A binder at this site faces a problem of mixed chemistry. The target, an ABC transporter domain-containing protein, offers hydrophobic side chains, proline-containing loops and charged groups side by side, so a small helical minibinder has to cover the greasy parts without stranding the polar ones. Every structure and outcome here is a computed prediction, and none is a laboratory measurement.

Here is the target: MLKIVDLHVEVEGREILKGINLNVNDGEFHVIMGPNGSGKSTLALTIAGHPKYKVTRGRIIFNGKDITELTPDERARMGILLAFQVPPEIQGVKILDFLVQVLTEVKGVDIGDAYTIVSEKAEELWFRKEDLNRFINVGFSGGERKRLELLQALLIEPKLLLLDEPDSGVDVDSLSVISRKIEELHERGVSIILITHYGRIFGHIDKEKLKVHIMNEGRIVRSGGSELIELIEERGFKAIFGGEDNE

And here is the starting binder: DSKLLKELEKVAEDYKDYKSLALLAKIIKKFFENFDKFSDEEIGISYDVFFMYLGFVIQRAEKDGKKELSEELKNVARILPEEFKEEAEKRKQ

Predicted starting complex, target first:
């Protein structure tokens, strides 16, 4: 599905990714972990095609096609979704109207059916009907924003879903809901790259299937299974990088 | 007068059956009217959102056999990065 080959990426002339190699097969669930500044989010944004991130070496291949120079809209049409797909606070645009238009554009459903589907999926993510009549992100908590991002993914059902810290700023109850819906998306065949610093999202996700990659200073320094998550939870990143990361 | 907004609003007027184009134009207009109020992170997120939404509308236009619309929207997608870059540079000055 996704093949990243010797990928080097700059932001404003500063190299952030320094030779990333990563293979994601269809239906796989990959987890990227690392300290702040390791390049985790840069990797996700580069896969999504954000033009601020300039590829200087290497390539990104998606379903056999080199997408390295494709625009973000071209990559979205191929089925790549980054979970930051809800605009910042936009007065005058209701969440319901926005999501209904997204669903009609992606699935071609009739607009009346789209309102019903959006409302039903929103309830699964603990949104009330009055929440959908609010303007985009106006007055939303971090947990509500993460659930709204996941609602968009649930409606779209992309081929590859990039999730950047879905467990950040989220209370325990919201985390349970988010964790279960991520597992549901994966069970439906969505391939996932999940970026997390803390690894607290896995309460309702089958850990045995996870392919875990640890990043430091723009490189993947270790790959393995869910045992890496447990090691980091117990010992921090020092268990991977050695004692110098212990400060 | 944004070249991007003029082009998008023209396309939305010409293709009223695509109500999502009017919504996208409204969102982009309100965003640029308030550009100085947003953080760099919010600007980056908005950029990704506009591209993704535009991509979905292009996909529908192609499915509907509307080749002229699809090509006009791809032109909008080519203009969008330049508009963001220009506004970001003005903000730093």
């Amino acid at each position: 599905m996704l093949k990243i080959v010797d990928l080097h990426v700059e932001v404003e002339g500063r190299e952030i990714l320094k030779g990333i190699n990563l293979n994601v097969n269809d239906g796989e669930f990959h987890v990227i972990m690392g300290p702040n500044g390791s390049g985790k989010s840069t990797l996700a944004l580069t896969i999504a095609g954000h033009p601020k991130y300039k590829v200087t070496r290497g390539r990104i291949i998606f379903n056999g096609k080199d997408i390295t120079e494709l625009t973000p809209d071209e990559r979205a049409r191929m089925g790549i979704l980054l979970a930051f797909q809800v605009p910042p606070e936009i007065q005058g645009v209701k969440i319901l109207d926005f999501l209904v238009q997204v669903l009609t554009e992606v699935k071609g459903v009739d607009i009346g059916d789209a309102y019903t589907i959006v409302s039903e999926k929103a309830e699964e993510l603990w949104f009330r009907k009055e929440d959908l009549n609010r303007f985009i992100n106006v007055g939303f908590s971090g947990g509500e924003r993460k659930r709204l991002e996941l609602l968009q993914a649930l409606l779209i059902e992309p081929k590859l879903l990039l999730l950047d810290e879905p467990d950040s700023g989220v209370d325990v109850d919201s985390l349970s809901v988010i964790s279960r819906k991520i597992e549901e998306l994966h069970e439906r065949g969505v391939s996932i790259i999940l970026i997390t610093h803390y690894g607290r999202i896995f309460g309702h996700i089958d850990k045995e299937k996870l392919k875990v990659h640890i990043m430091n200073e723009g490189r993947i320094v270790r790959s393995g299974g869910s045992e890496l998550i447990e090691l980091i939870e117990e010992r921090g990143f020092k268990a991977i990088f050695g004692g110098e990361d212990n400060e | 007068d944004s070249k991007l907004l003029k082009e998008l609003e023209k396309v939305a007027e010409d293709y009223k059956d695509y109500k999502s184009l009017a919504l996208l134009a409204k969102i982009i207009k309100k965003f640029f009217e308030n550009f100085d109020k947003f953080s760099d992170e919010e600007i980056g997120i908005s950029y990704d959102v506009f591209f993704m939404y535009l991509g979905f509308v292009i996909q529908r236009a192609e499915k509907d056999g509307k080749k002229e619309l699809s090509e006009e929207l791809k032109n909008v997608a080519r203009i969008l990065p330049e508009e963001f870059k220009e506004e970001a540079e003005k903000r730093k000055q």

In the starting model, the binder's second helix lies against target V93, F98 and Q101. Its third helix spans much of the site, from target H50 and P72 to V102 and E105. Each trial alters the current lead, which at first is this starting design.

We begin with D48->F, in the binder's third helix. Judged against the current lead, this variant's predicted hold on the target is neither firmer nor looser. The aspartate rests against target H50 alone, while the phenylalanine also reaches target A48, P72 and L82, a mostly nonpolar patch that should suit a ring. But binder Y47 loses target H50, and binder V49 loses target P87. The gains and losses may simply cancel, and the change is not kept.

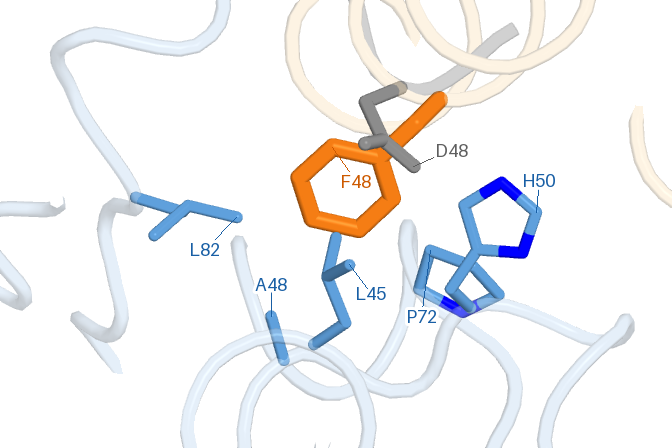
Binder D48->F beside target A48, H50, P72 and L82, with the old side chain in gray, the new one in orange and the target's residues in blue. Each close-up shows one of several predicted models, with close polar atoms joined by dashes; a bond that most other predictions lack is treated as absent in the text.

Next comes K30->Q, in the second helix. With it installed, the design is expected to be an equivalent binder. The lysine only grazes target I90 and Q91, and the glutamine cannot be placed reliably. Such a marginal contact probably gives the positive charge little to do. The lead keeps its lysine.

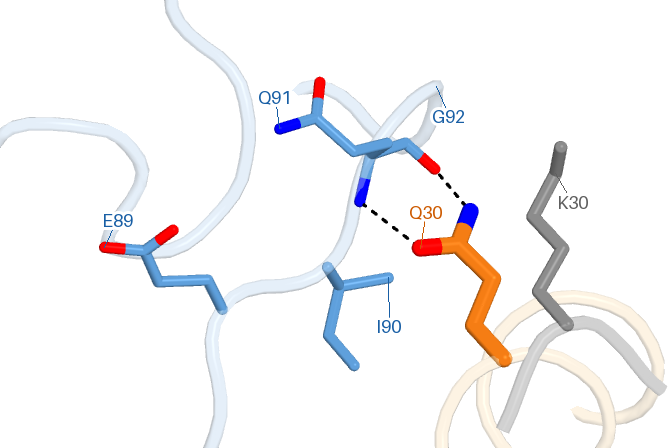
Binder K30->Q, with target E89, I90, Q91 and G92.

Now F84->Y, in the fourth helix. Introduced into this binder, it is a predicted improvement for binding. The phenylalanine has no lasting contact with the target, whereas the tyrosine lies against the target loop of H50, P51 and K52. Binder F51 also picks up target P51, although binder Y47 leaves that loop and binder L23 leaves target V93. No hydrogen bond appears for the new hydroxyl, but it may make the ring more comfortable on a partly polar surface. This becomes the current lead.

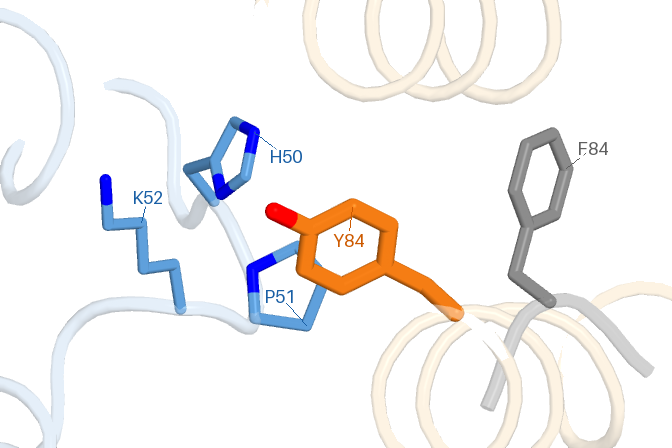
Binder F84->Y, with target H50, P51 and K52.

The next trial combines I27->Y, G44->E and A77->K. Once these are made, the binder is predicted to grip the target more loosely than the current lead does. In the lead, binder I27 sits on target V93 and F98, the backbone of binder G44 hydrogen-bonds to target H50, and binder A77 just brushes target D73. All three replacements are larger, and none has a dependable position in the model. Crowding is plausible, but we cannot say which change is responsible, and all are dropped.

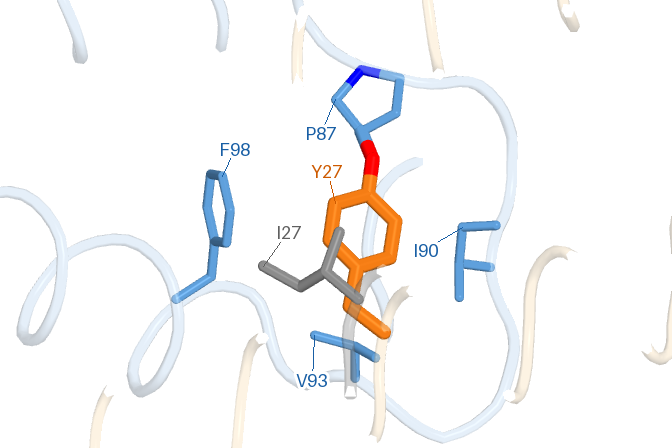
Binder I27->Y, with target P87, I90, V93 and F98.

We turn to Y53->N together with Y84->D. The predicted call is that the pair reduces binding. Binder Y53 covers the hydrophobic target residues F98 and V102, and binder Y84 covers the target loop from H50 to K52. Each ring gives way to a short polar group whose placement is uncertain. Lost packing surface is the natural inference, though either site could account for it. Both tyrosines stay.

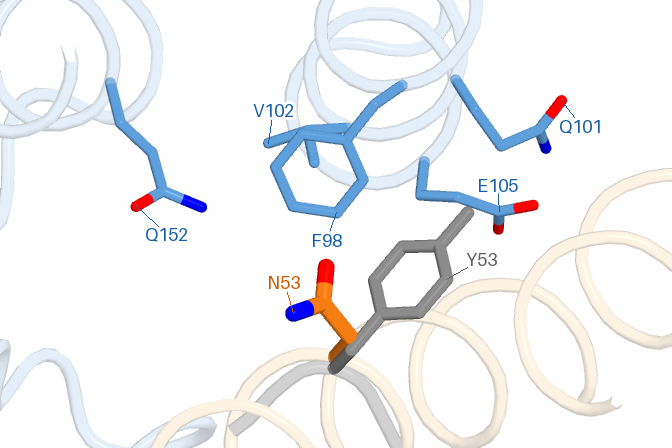
Binder Y53->N, with target F98, Q101, V102 and E105.

Then we have L23->K, V57->H and I58->K. The short version is likely much worse binding. Binder L23 ordinarily leans on target F98 and Q101, binder V57 skims target E105, and binder I58 lies along target R77. The model resolves none of the new side chains with confidence. On general grounds, one lysine would bring charge to a greasy patch and the other would face an arginine, but those remain suspicions. The lead is unchanged.

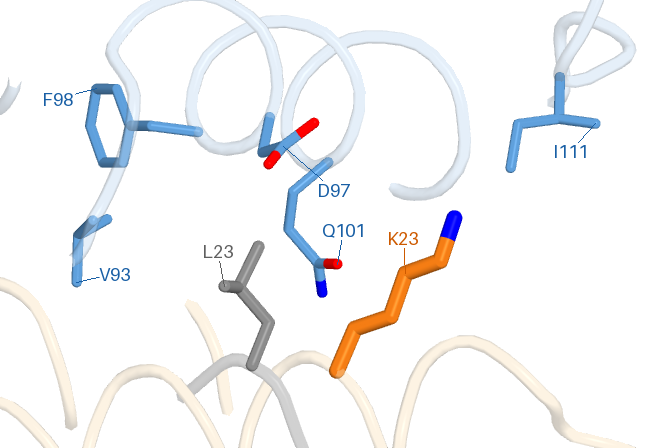
Binder L23->K, with target V93, D97, F98 and Q101.

Back in the fourth helix, we try A77->F, P81->E and K85->L. Against the current lead, this variant's modelled hold is far looser. The original residues make only glancing contact, binder A77 with target D73 and binder P81 and K85 with target P51, and their replacements have no trustworthy pose. Those light contacts do not explain so large a loss. Added bulk or an altered helix shape might, and the set is discarded.

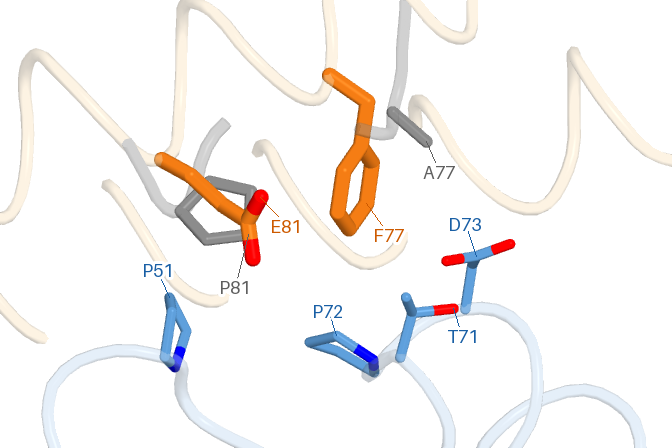
Binder A77->F and P81->E, with target P51, T71, P72 and D73.

Next are Y53->S, V57->A and A77->K. With these installed, the design is predicted to be a far inferior binder. The first two shrink the face that the third helix presents to target F98, V102 and E105. The last puts a lysine near target D73, but none of the three can be located with confidence, so we cannot claim a salt bridge. The result fits a need for a ring at binder position 53, without isolating it. Nothing carries forward.

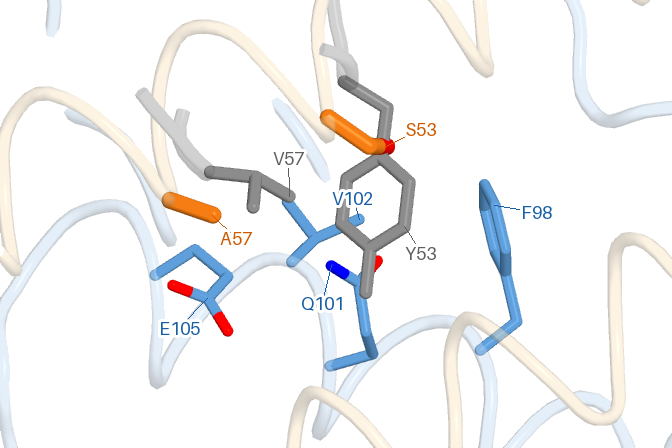
Binder Y53->S and V57->A, with target F98, Q101, V102 and E105.

Now consider Y18->R, K19->Q and M52->V. Introduced together, they are a large predicted improvement for binding. In the loop before the second helix, binder Y18 has no steady partner, while the arginine comes just within reach of target E105. Binder K19 merely grazes target Q101, while the glutamine hydrogen-bonds to it. In the third helix, the valine keeps the methionine's contact with target A76 and gives up target L81.

Nearby, binder S20 gains packing and a backbone hydrogen bond with target Q101, and binder V57 settles onto target E105. Better polar pairing and a more compact side chain may together let the helices seat more closely. The credit belongs to the group, and all three enter the current lead.

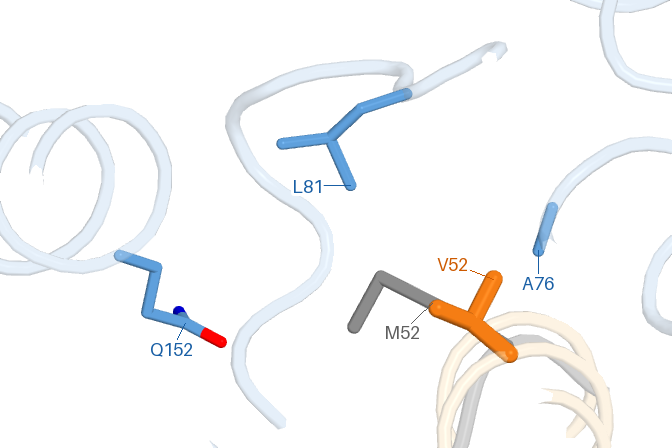
Binder M52->V, with target A76, L81 and Q152.

The following trial pairs S46->Q with V57->L, both in the third helix. Once they are made, the expected grip is looser than the current lead's. The glutamine presses against target P87 and P88, which the serine only skims, and the leucine lies on target E105 as the valine does. Binder Y53 even gains a hydrogen bond to target Q152. The contacts do not account for the loss, and the pair is set aside.

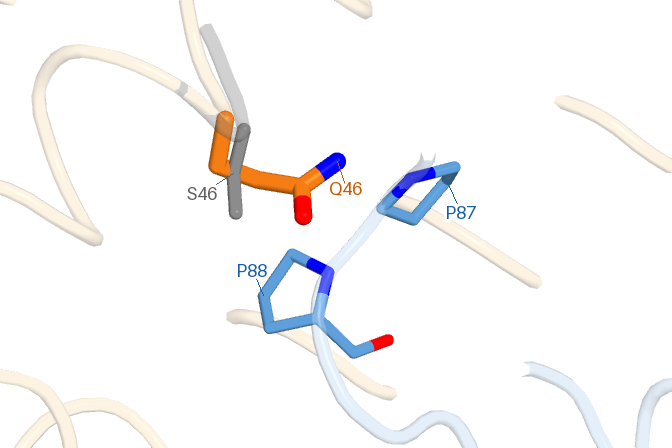
Binder S46->Q, with target P87 and P88.

We also look at S46->N on its own. The predicted call is that it reduces binding. The asparagine makes fuller contact with target P88, but elsewhere binder Q19 loses its hydrogen bond to target Q101 and binder S20 loses its packing there. Proline rings offer an amide side chain no hydrogen-bonding partner, and the extra bulk may nudge the binder out of position. That reading would fit the glutamine too. Serine stays.

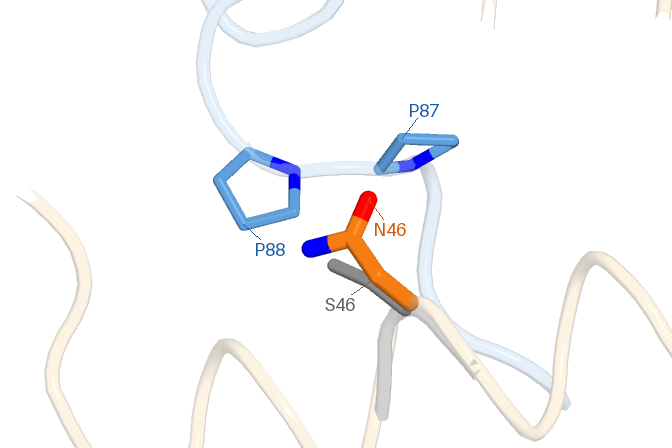
Binder S46->N, with target P87 and P88.

Next we take V57->N, R60->Y and K92->S. In short, binding is likely much worse. In the lead, binder V57 and R60 both lie against target E105, and the arginine hydrogen-bonds to the backbone of target E105 and V106. Binder K92 is only loosely near target E12. None of the substitutes takes a reliable position. A tyrosine could hardly reproduce the arginine's bonding, which makes it a reasonable suspect, though it is not tested alone. The lead stands.

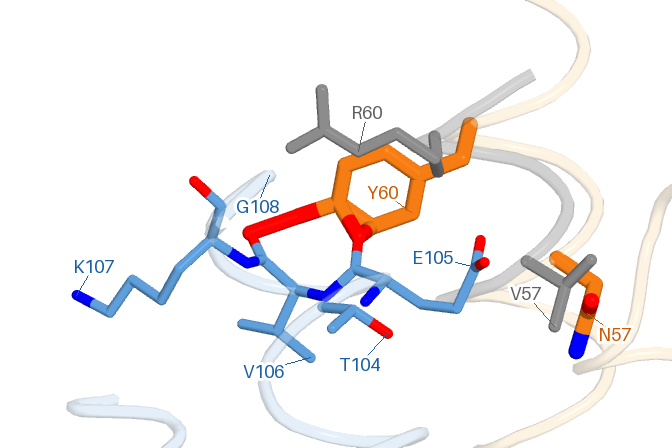
Binder R60->Y and V57->N, with target T104, E105, V106, K107 and G108.

Now Y53->F, which removes just a hydroxyl. Judged against the current lead, its predicted hold is firmer. The ring still covers target F98 and V102, and in this model it also touches target Q101, while binder R60 gains target G108. The patch appears to favor a plain hydrophobic ring, perhaps because a hydroxyl is costly to bury there. That also fits the losing variants with asparagine or serine at this position. The phenylalanine joins the current lead.

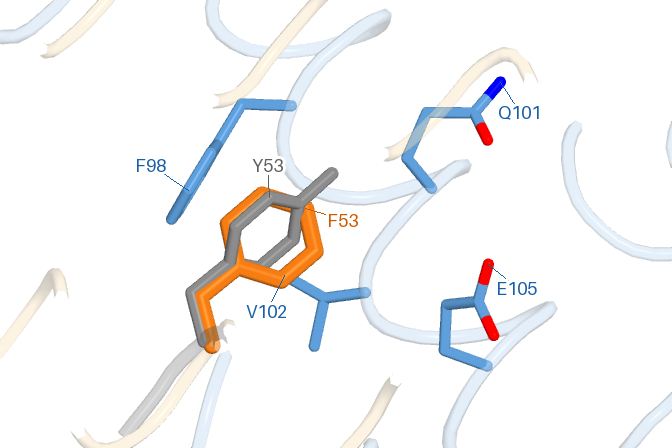
Binder Y53->F, with target F98, Q101, V102 and E105.

F51->Y adds a hydroxyl in the same helix. With it installed, the model suggests an equivalent binder. Either ring lies on target P51, P72 and D73, and the hydroxyl finds no hydrogen bond. A salt bridge appears between binder K92 and target E12, without evident benefit overall. The change is not kept.

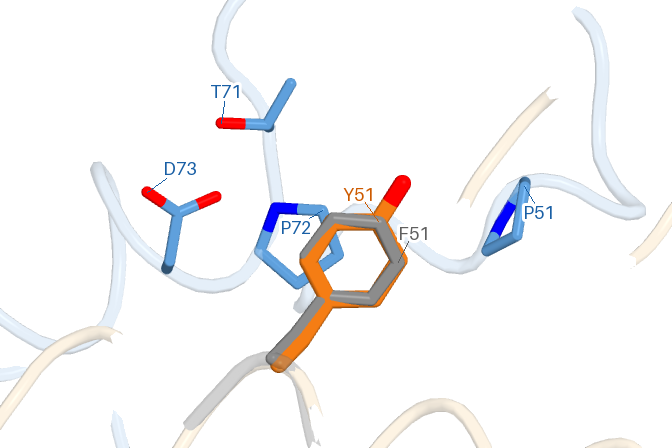
Binder F51->Y, with target P51, T71, P72 and D73.

We now combine D48->F with F51->N. Introduced into this binder, the pair is a large predicted improvement for binding. As before, binder F48 extends beyond the aspartate's contact with target H50 to reach target A48, P72 and L82. Binder N51 gives up the old ring's contact with target P51, keeps target P72 and D73, and adds a hydrogen bond to that aspartate. Binder A77 also closes onto target D73.

Remember that D48->F alone is predicted to be neutral in the starting design. A smaller neighbor one helical turn away may make room for the ring while giving target D73 a polar partner. But F51->N is never tried alone, and the lead has changed in between, so cooperation is an inference. Both changes are carried forward.

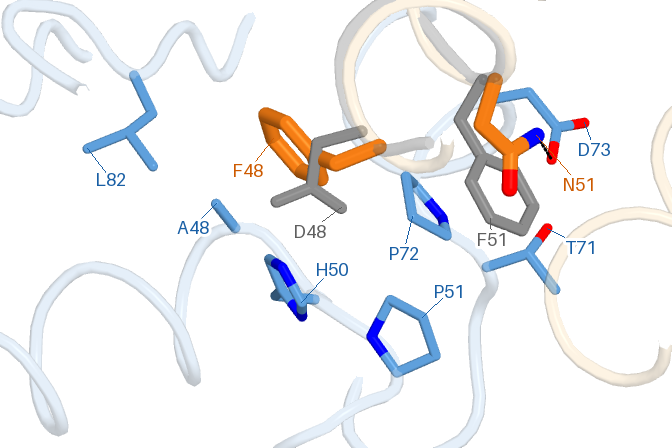
Binder D48->F and F51->N, with target A48, H50, P72, D73 and L82.

Then come G55->A, F56->L and K67->T. Once these are made, the binder is expected to grip more loosely than the current lead does. Binder G55 only brushes target D73 and R77, and the alanine presses on D73. The leucine keeps the phenylalanine's contacts with target V106 and I156 but loses V102. Binder position 67 has no stable contact either way.

Elsewhere, binder N51 gains a hydrogen bond to the backbone of target D73, and binder P81 and K85 meet target P51. However, binder Q19 loses its bond to target Q101, and binder Q59 leaves target R77. The binder may be tilting toward one side of the site, though no single change can be blamed. None is kept.

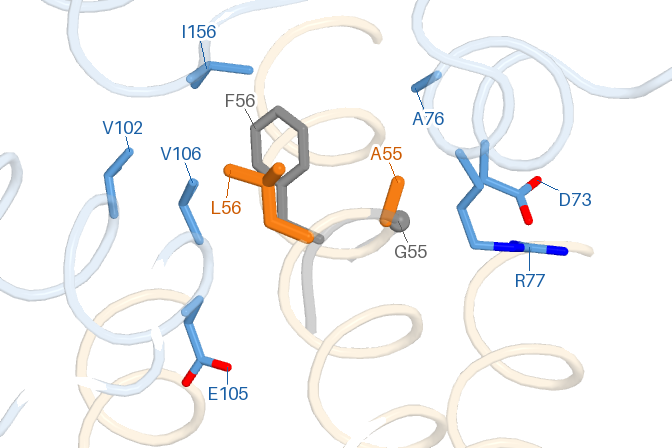
Binder F56->L and G55->A, with target D73, R77, V102, V106 and I156.

The best design overall therefore carries Y18->R, K19->Q, D48->F, F51->N, M52->V, Y53->F and F84->Y. Its predicted binding is far better than the starting design's, and its interface is modelled with confidence, now including a salt bridge between binder R18 and target E105.

Here is its sequence: DSKLLKELEKVAEDYKDRQSLALLAKIIKKFFENFDKFSDEEIGISYFVFNVFLGFVIQRAEKDGKKELSEELKNVARILPEEYKEEAEKRKQ

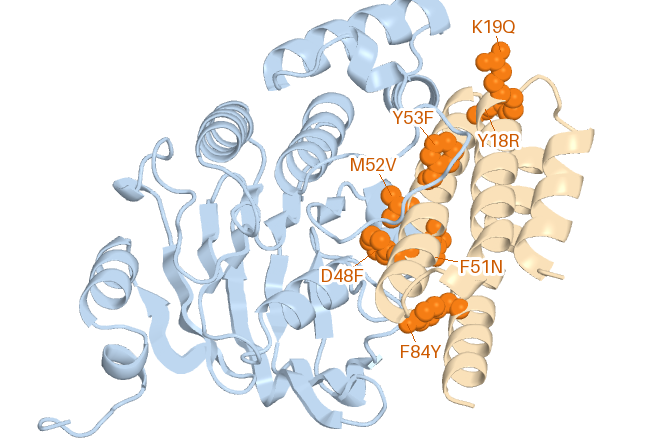
The whole final complex, with the target in pale blue, the binder in pale orange and the side chains that differ from the start as orange spheres.

So what does this target want? The predictions favor hydrophobic cover over target V93, F98, V102, V106 and I156, supplied by binder L23, I27, F53 and F56, with phenylalanine preferred to tyrosine at 53. Across the site, they favor binder F48 against target A48, H50, P72 and L82, paired with a small polar N51 for target D73. A compact binder V52 meets target A76, and binder Y84 lies on the loop at target P51 and K52.

Around that packing, the favored design places specific polar partners: binder Q19 and S20 for target Q101, binder R18 and S20 for target E105, and binder R60 for the backbone of target E105 and V106.

The predictions argue against asparagine at binder position 46, and probably glutamine too. With less certainty, because the changes come in groups, they disfavor small polar residues at binder positions 53 and 84, lysine at 23 or 58, bulk at 77, and replacing V57 or R60. Extra contact alone is a poor guide here, and the predictions favor it most when the packing and hydrogen bonds around target Q101 and E105 stay intact.